# Side-chain substitutions in an antibody Fv against a sulfur carrier protein

The target was the molybdopterin synthase sulfur carrier subunit from Bacteroidota.

Target sequence: MKYGINLFGITKEIIGNTYIEIEMEDKTSAEQLLERLKNDYPKLKAIKSLLLAVNSEYAEKDLVIHFRDEIALIPPVSGG

Starting Fv, numbered sequentially along each chain: VH: QVQLQESGPGLVKPSETLSLTCTVSGFSVKGQWLHWVRQAPGKGLEWLGVIVPNGNTDYNTPFTSRLTISVDTSKNQFSLKLSSVTAADTAVYYCARDVDPPLLHWGQGTLVTVSS VL: EIVLTQSPDFQSVTPKEKVTITCRASQSINYALHWYQQKPDQSPKLLIKHADELESGIPSRFSGSGSGTDFTLTINSLEAEDAATYYCQQSLIIPRTFGQGTKLEIK

Predicted starting complex, target first:
Amino acid sequence: MKYGINLFGITKEIIGNTYIEIEMEDKTSAEQLLERLKNDYPKLKAIKSLLLAVNSEYAEKDLVIHFRDEIALIPPVSGG
Amino acid sequence: QVQLQESGPGLVKPSETLSLTCTVSGFSVKGQWLHWVRQAPGKGLEWLGVIVPNGNTDYNTPFTSRLTISVDTSKNQFSLKLSSVTAADTAVYYCARDVDPPLLHWGQGTLVTVSS
Amino acid sequence: EIVLTQSPDFQSVTPKEKVTITCRASQSINYALHWYQQKPDQSPKLLIKHADELESGIPSRFSGSGSGTDFTLTINSLEAEDAATYYCQQSLIIPRTFGQGTKLEIK
Repeated sequence: MKYGINLFGITKEIIGNTYIEIEMEDKTSAEQLLERLKNDYPKLKAIKSLLLAVNSEYAEKDLVIHFRDEIALIPPVSGG
Repeated sequence: QVQLQESGPGLVKPSETLSLTCTVSGFSVKGQWLHWVRQAPGKGLEWLGVIVPNGNTDYNTPFTSRLTISVDTSKNQFSLKLSSVTAADTAVYYCARDVDPPLLHWGQGTLVTVSS
Repeated sequence: EIVLTQSPDFQSVTPKEKVTITCRASQSINYALHWYQQKPDQSPKLLIKHADELESGIPSRFSGSGSGTDFTLTINSLEAEDAATYYCQQSLIIPRTFGQGTKLEIK
């Protein structure tokens, strides 16, 4: 299952893109996807309070991500 | 009832900054994904950008150097500033709120004309 | 950037006819495609979300279908008030993009 992820803020610089696709197993949770991203891009681990948003809402860790979902990776605002 | 209303000057001179405010009721701007969309006279819809709940923004590529979207939670408003305008920026400007994530709630739109 | 191409650009139609409008994406957008109706001097109005889900309060003569790159908006038994411009819009990838629009007029 391919999951497309829109990147915000410093995550664009760390990953080197504005959008990426990640192949994950079906019934992947938000926590599992976030962990996979941190493993693929270790510099993300330095970001405190890095969040996934799913369908324009911050995702709880156990939220199962579906094939129709729209996903964003949201870092904290710098200078905030 | 959910309502959004754009306000601001209808006429802006070339090279100046276009500044619009969207005043909302029926929901709080806090915690929302808020968008600006425009439509040149007789043309199609053009997505400009979004602001997400923690204040991060993302802008359509042609506008990344000229566009600023911001939120004022105390006034329950969000705004658009577009710098260095030209006649090509003449359009009806809409504010919109996405819900899951299509743009469900739209303002009425306000025409901004860029002219000497 | 994902380009959405609508067809036709314009169609003159008779009431009671079935109307079909297509939207083609330059790459797969899964089901993240939405349809809007815009009447003259009005803001756009959401009709169909997520390719095939009818928005609350929209007449059942409107329907959507498709996934991936090819999408269709159908109006069964066109009514006079359906004269408008219709836009598809994708929300999978920023920047969000709109199709160029399809204008329907009543004969």

Every structure and outcome described here came from computational prediction, and none was measured in an experiment.

## 1. VH Pro101 to Ser

Changing VH Pro101 to Ser, in CDR-H3, improved predicted binding over the starting design. Proline had only rested against target Glu70, whereas serine formed a hydrogen bond with it, and a hydroxyl probably suited the carboxylate better than a nonpolar ring. Although VH Asn56 lost contact with target Phe8, this candidate became the reference, the design on which further substitutions were made and judged.

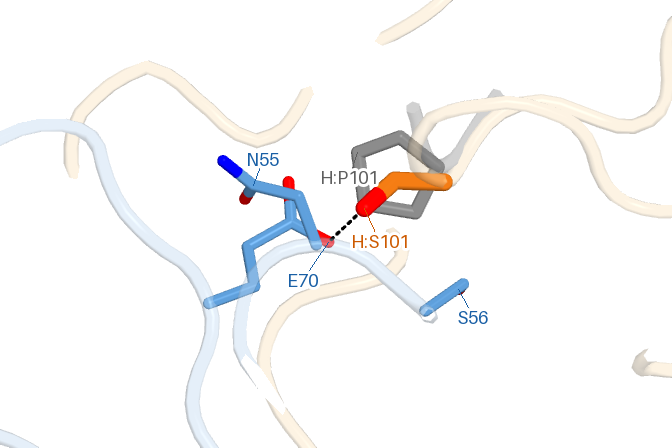
VH Pro101 (gray) to Ser (orange), with target Asn55, Ser56 and Glu70 in blue. These views use one predicted model apiece and draw its polar contacts as dashes; the text goes by what most predictions agree on, which may be fewer bonds.

## 2. VH Trp33 to Leu

The substitution of VH Trp33 to Leu, in CDR-H1, sharply reduced predicted binding. Tryptophan had lain against target Phe8, Ala53 and Ser56 and hydrogen-bonded to the Ser56 backbone. With leucine, the Fv could not be placed reliably on the target, suggesting that this surface needed a broad ring.

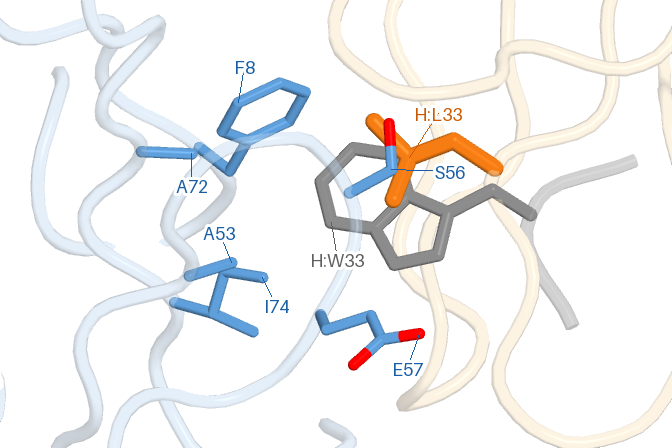
VH Trp33 to Leu, with target Phe8, Ala53, Ser56, Ala72 and Ile74.

## 3. VL Asn30 to Leu

A candidate carrying VL Asn30 to Leu, in CDR-L1, ranked far lower than the reference. Asparagine had made a hydrogen bond to the backbone of Phe67 in a target loop. A leucine side chain cannot make that bond, a plausible reason for the loss, though the modelled complex was too uncertain to confirm it.

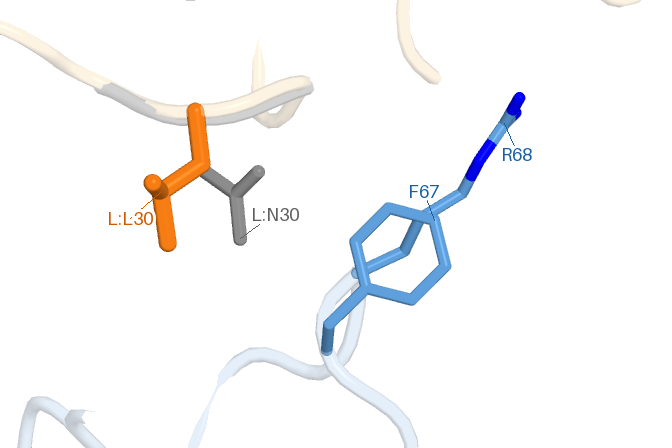
VL Asn30 to Leu, overlaid on the reference pose beside target Phe67 and Arg68.

## 4. VH Trp33 to Ile

With VH Trp33 changed to Ile, the Fv was expected to be a much weaker binder. No dependable binding arrangement emerged to replace the tryptophan's contacts with target Phe8, Ala53 and Ser56. Isoleucine, like leucine, is hydrophobic but lacks the reach and flat face of an indole, so hydrophobicity alone appeared insufficient.

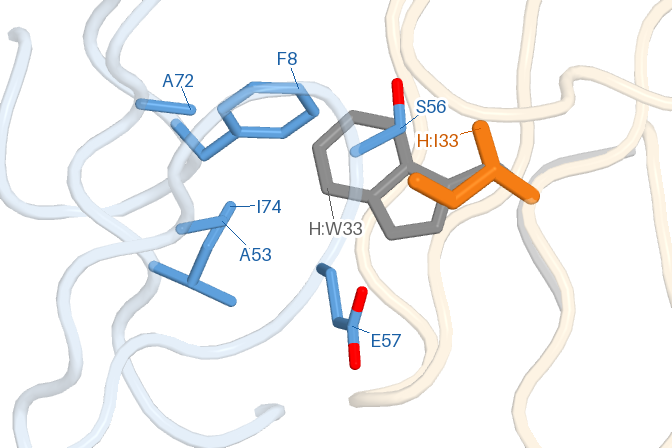
VH Trp33 to Ile, overlaid on the reference pose near target Phe8, Ala53 and Ser56.

## 5. VL Ile93 to Asn

Predicted binding fell when VL Ile93, in CDR-L3, was changed to Asn. Both side chains touched Tyr19 on a target strand, and VL Leu92 now did too, but VL Ile94 lost contact with target Phe8. That loss, or a poorer match between a polar amide and the tyrosine ring, may have been responsible.

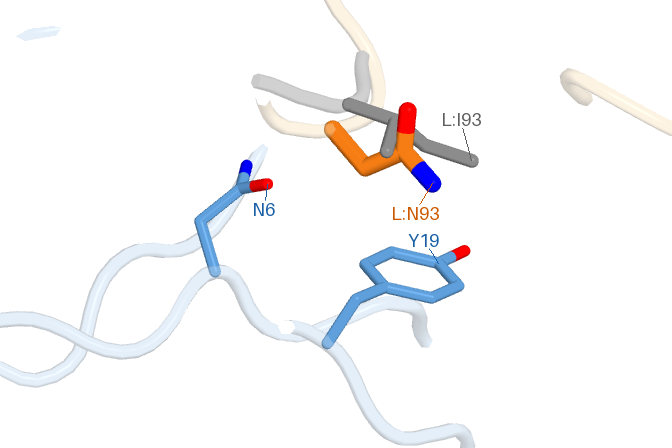
VL Ile93 to Asn, beside target Asn6 and Tyr19.

## 6. VL Ser91 to Arg

Changing VL Ser91 to Arg, in CDR-L3, left predicted binding essentially unchanged. Serine had hydrogen-bonded to target Glu70; arginine lay against that residue without forming a salt bridge. Bringing an opposite charge close gave no evident advantage, and the reference kept serine.

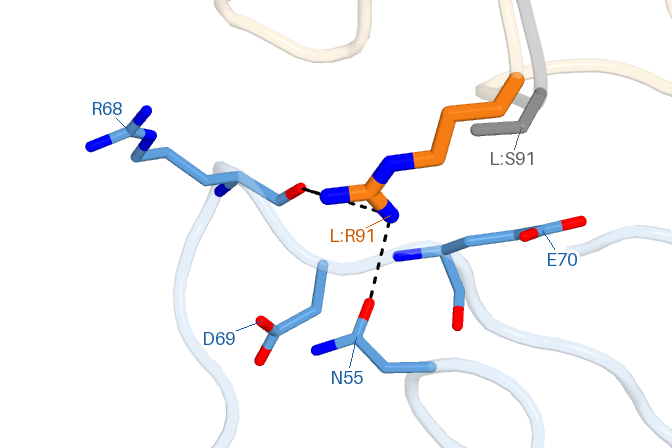
VL Ser91 to Arg, with target Asn55, Arg68, Asp69 and Glu70.

## 7. VH Asn56 to Tyr

The substitution of VH Asn56 to Tyr, in CDR-H2, was predicted to destabilize the complex severely. Asparagine had formed a hydrogen bond with the backbone of target Pro75, while the candidate gave no trustworthy pose. The bulky ring may have been unable to fit where the short amide reached the backbone.

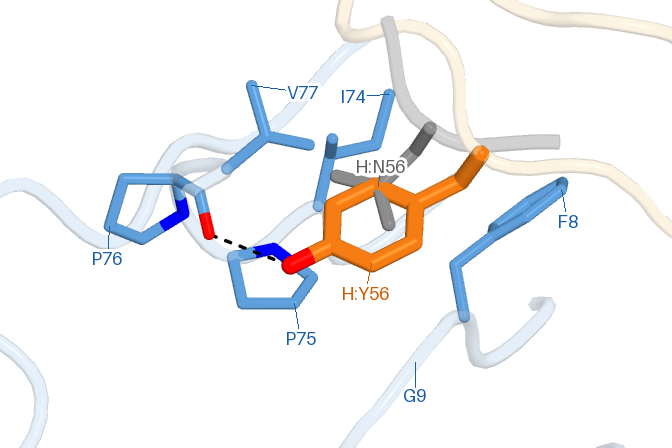
VH Asn56 to Tyr, near target Phe8, Gly9 and Ile74 through Val77.

## 8. VH Asp58 to Thr

The candidate with VH Asp58 to Thr, also in CDR-H2, was predicted to bind worse. Threonine preserved the contact with target Phe8 but gave up the salt bridge to Lys12 on a target helix. Since no other contact changed, the missing negative charge was the likeliest cause.

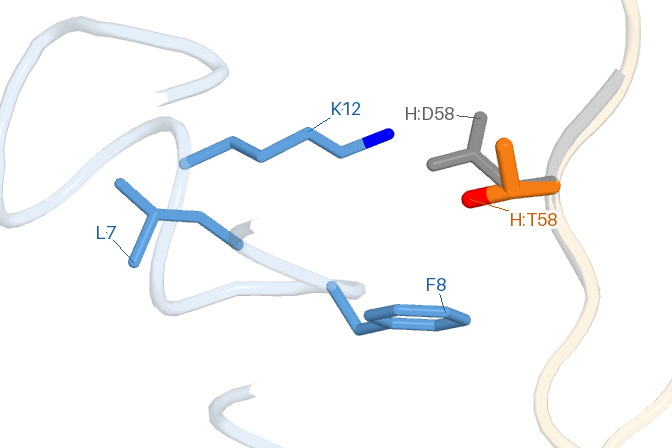
VH Asp58 to Thr, with target Leu7, Phe8 and Lys12.

## 9. VL Ile93 to Tyr

Changing VL Ile93 to Tyr reduced predicted binding. The new ring met target Tyr19 just as isoleucine had, so the contacts did not explain the decline. Having outranked both a small polar residue and a large aromatic one, isoleucine stayed.

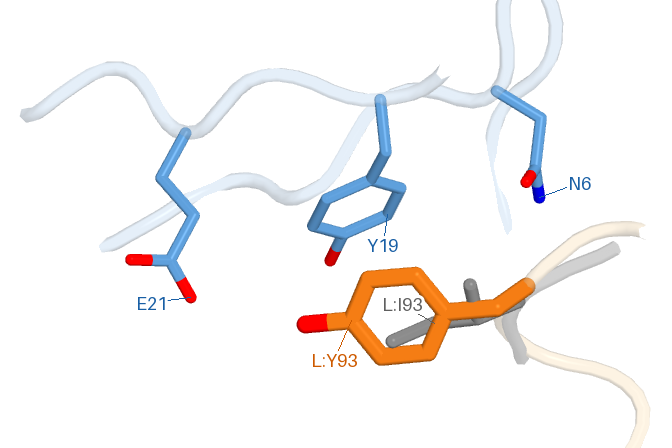
VL Ile93 to Tyr, with target Asn6, Tyr19 and Glu21.

## 10. VH Asn54 to Tyr

With VH Asn54 changed to Tyr, in CDR-H2, the Fv was expected to be a stronger binder. Asparagine had hydrogen-bonded to the backbone of target Pro75 and, through its own backbone, to target Tyr58. Tyrosine instead bonded to the backbone of target Ser49 and settled against Leu51, Ile74, Pro75 and Pro76. Covering this nonpolar patch probably accounted for the gain.

Nearby contacts also shifted: VH Trp33 exchanged target Ala53 for Ala72, VH Pro53 exchanged target Tyr58 for Ile74, and VH Asn56 regained target Phe8. The candidate, carrying VH Tyr54 and Ser101, became the reference.

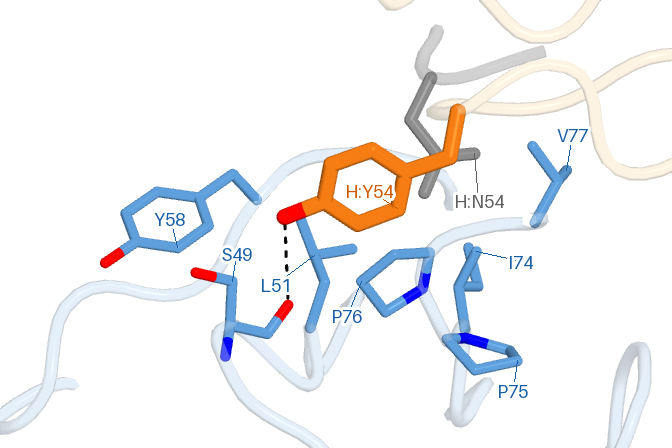
VH Asn54 to Tyr, with target Ser49, Leu51, Tyr58 and Ile74 through Val77.

## 11. VH Asp98 to Gln

The substitution of VH Asp98 to Gln, in CDR-H3, greatly improved predicted binding. Aspartate had hydrogen-bonded to target Ser56; the longer, neutral glutamine lay along Ser56 and bonded to target Glu70. VH Asp100 gained a contact with target Asn55 and a hydrogen bond from its own backbone to Ser56. VL Arg96 formed a salt bridge with Glu70, while VL Ala32 and Ser91 lost their interactions with it.

Removing a negative charge near Glu70 may have relieved repulsion and allowed this polar network to form. VH Gln98 was carried forward in the new reference.

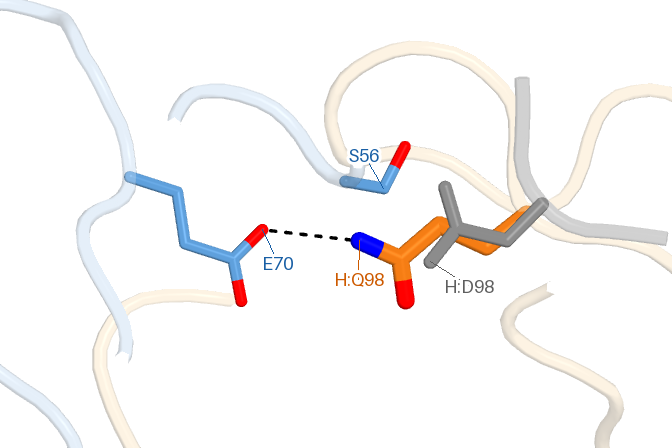
VH Asp98 to Gln, beside target Ser56 and Glu70.

## 12. VH Trp33 to Leu

Repeated on the updated reference, VH Trp33 to Leu again ranked far lower. Tryptophan now spanned target Phe8, Ser56, Ala72 and Ile74, and the leucine candidate could not be positioned with confidence. The indole no longer made its earlier hydrogen bond in this reference, which suggested that its value lay mainly in size and shape.

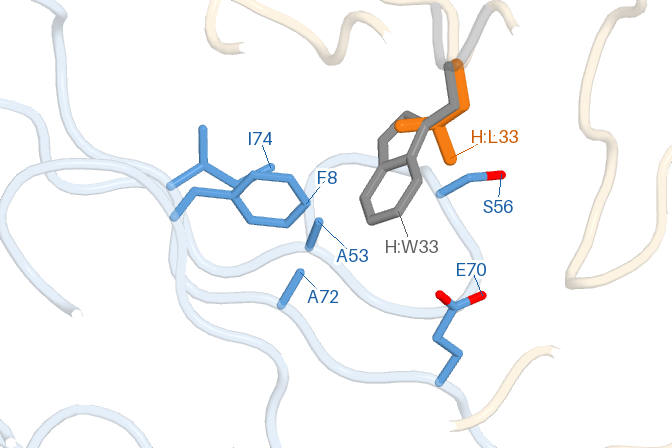
VH Trp33 to Leu, overlaid on the reference pose near target Phe8, Ser56, Ala72 and Ile74.

## 13. VH Gly55 to Glu

Predicted binding stayed about the same when VH Gly55, in CDR-H2, was changed to Glu. Glycine had only grazed target Val77, and glutamate found no consistent partner. The position apparently lay at the margin of the interface, where a charge could be accommodated without contributing. The substitution was not retained.

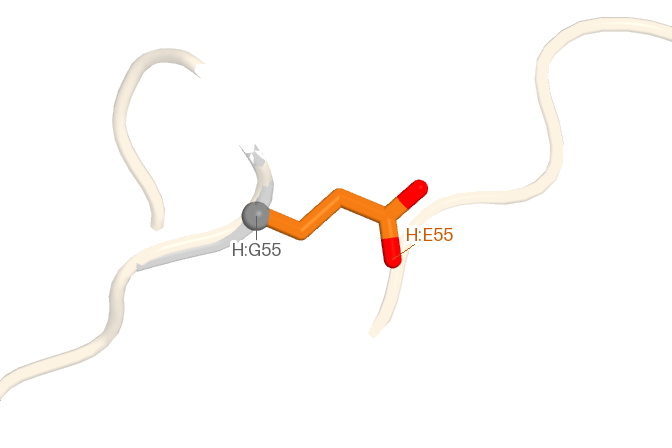
VH Gly55 to Glu, with no target residue near enough to be drawn.

## 14. VL Tyr31 to Asp

The candidate with VL Tyr31 to Asp, in CDR-L1, ranked about level with the reference. Tyrosine had leaned against target Phe67 and Arg68; aspartate touched only Arg68 and formed a salt bridge with it. Meanwhile, Arg68 lost its salt bridge to VL Asp52 and its hydrogen bond to the VL His50 backbone. The new charge pair seemed merely to replace existing interactions, and tyrosine was kept.

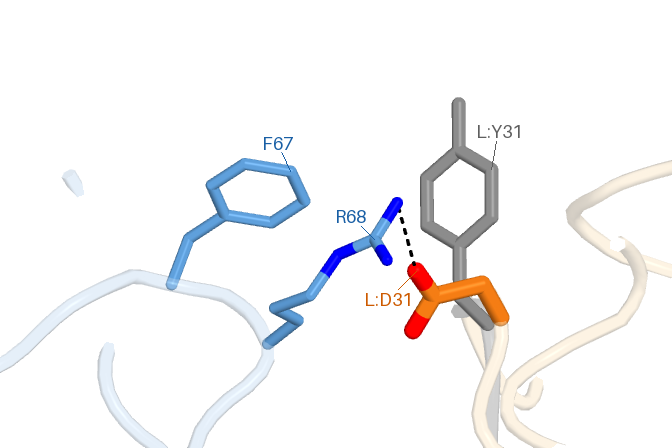
VL Tyr31 to Asp, beside target Phe67 and Arg68.

## 15. VH Trp33 to Phe

Changing VH Trp33 to Phe reduced predicted binding. Phenylalanine kept the contacts with target Ser56, Ala72 and Ile74 and added Ala53, but no longer reached Phe8. The penalty was milder than with leucine or isoleucine, consistent with a single aromatic ring doing part of the larger indole's work.

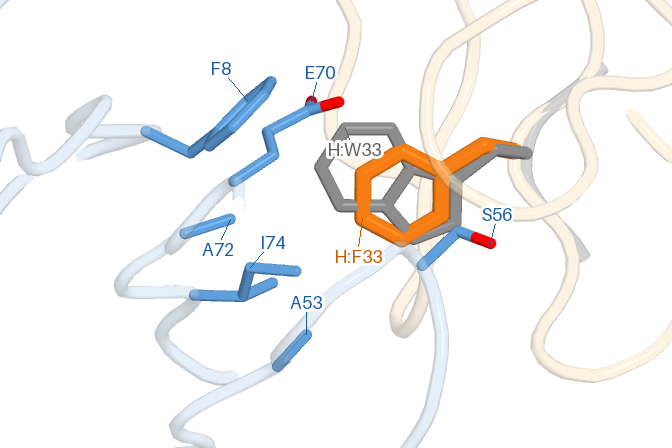
VH Trp33 to Phe, with target Phe8, Ala53, Ser56, Ala72 and Ile74.

## 16. VH Gln98 to Arg

With VH Gln98 changed to Arg, the Fv was predicted to bind far worse. Glutamine had touched target Ser56 and hydrogen-bonded to Glu70; arginine made a hydrogen bond to Ser56 and a salt bridge to Glu70, and VL Ser91 recovered its bond to Glu70. However, VL Arg96 lost its own salt bridge there, and VH Asp100 lost its interactions with target Asn55 and Ser56. Arginine probably competed for the glutamate and disturbed a network worth more than its new contacts.

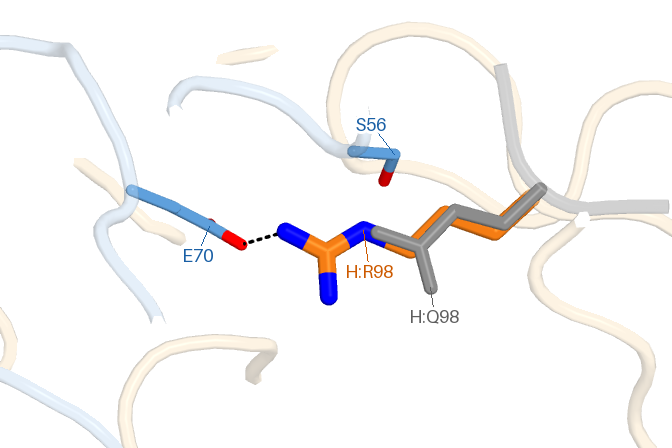
VH Gln98 to Arg, beside target Ser56 and Glu70.

## 17. VH Tyr54 to Phe

The substitution of VH Tyr54 to Phe made no appreciable difference to predicted binding. Removing the hydroxyl eliminated the hydrogen bond to the backbone of target Ser49, but the ring still covered Ile74, Pro75 and Pro76 and also touched Leu51. This pointed to the ring as the main source of tyrosine's advantage over asparagine. The reference kept tyrosine.

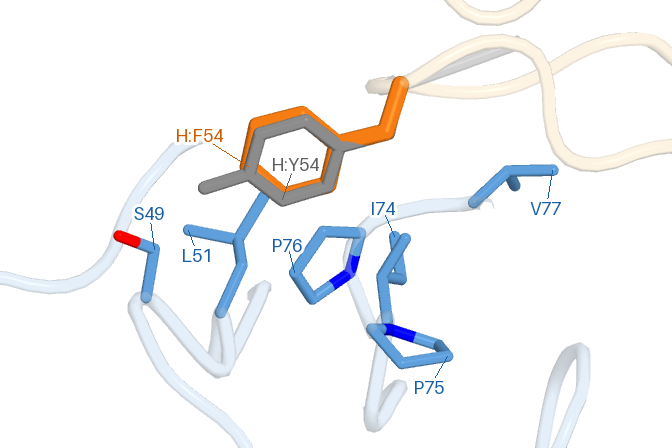
VH Tyr54 to Phe, with target Ser49, Leu51 and Ile74 through Val77.

## 18. VH Val52 to Phe

Changing VH Val52 to Phe, in CDR-H2, was predicted to destabilize the complex greatly. Valine had nestled against target Phe8 and Ile74, whereas phenylalanine yielded no reliable model of the complex. The space was probably too tight for a ring, even though its lining was hydrophobic.

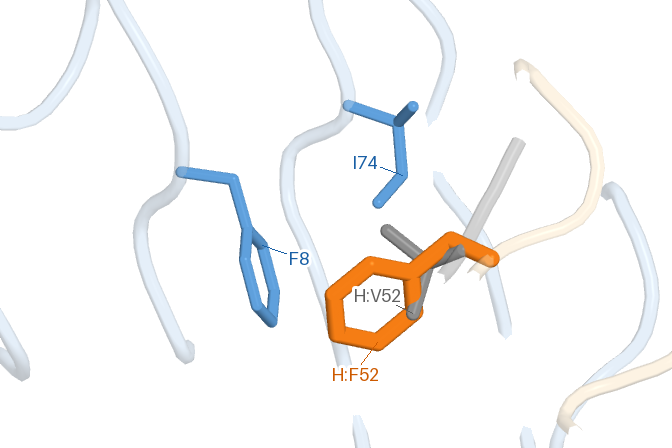
VH Val52 to Phe, beside target Phe8 and Ile74.

## The final design and what the predictions favored

The best design overall was candidate 11, which combined VH Asn54 to Tyr, Asp98 to Gln and Pro101 to Ser with an unaltered VL. It ranked far higher than the starting design, and its interface was predicted with confidence.

Final Fv: VH: QVQLQESGPGLVKPSETLSLTCTVSGFSVKGQWLHWVRQAPGKGLEWLGVIVPYGNTDYNTPFTSRLTISVDTSKNQFSLKLSSVTAADTAVYYCARQVDSPLLHWGQGTLVTVSS VL: EIVLTQSPDFQSVTPKEKVTITCRASQSINYALHWYQQKPDQSPKLLIKHADELESGIPSRFSGSGSGTDFTLTINSLEAEDAATYYCQQSLIIPRTFGQGTKLEIK

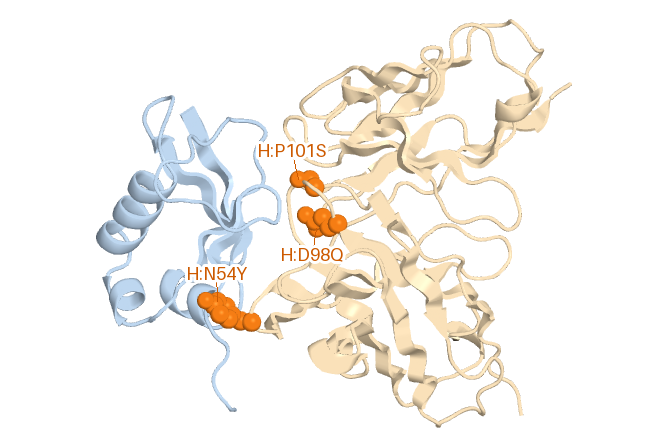
The whole final complex, with the target in pale blue, the Fv in pale orange and the side chains that differ from the start as orange spheres.

On the target's nonpolar surface around Phe8 and Ile74, the predictions favored closely matched shapes: tryptophan at VH 33, a compact valine at VH 52, and tyrosine or phenylalanine at VH 54 to cover target Pro75 and Pro76. Isoleucine was preferred at VL 93, against target Tyr19.

Around target Glu70, they favored neutral hydrogen-bonding residues, VH Gln98 and Ser101, with VL Arg96 supplying the positive charge. Acidic side chains met the target's basic ones, VH Asp58 pairing with Lys12 and VL Asp52 and Glu53 with Arg68. Asparagine was preferred at VH 56, where it reached the target backbone, and at VL 30, although that residue's hydrogen bond was not among the final contacts.

The changes to avoid, on these predictions, were shrinking VH Trp33, putting rings at VH 52, VH 56 or VL 93, making VL 30 nonpolar or VL 93 polar, neutralizing VH Asp58, and placing either aspartate or arginine at VH 98. Extra charges at VH 55, VL 31 and VL 91 were tolerated but brought no predicted benefit.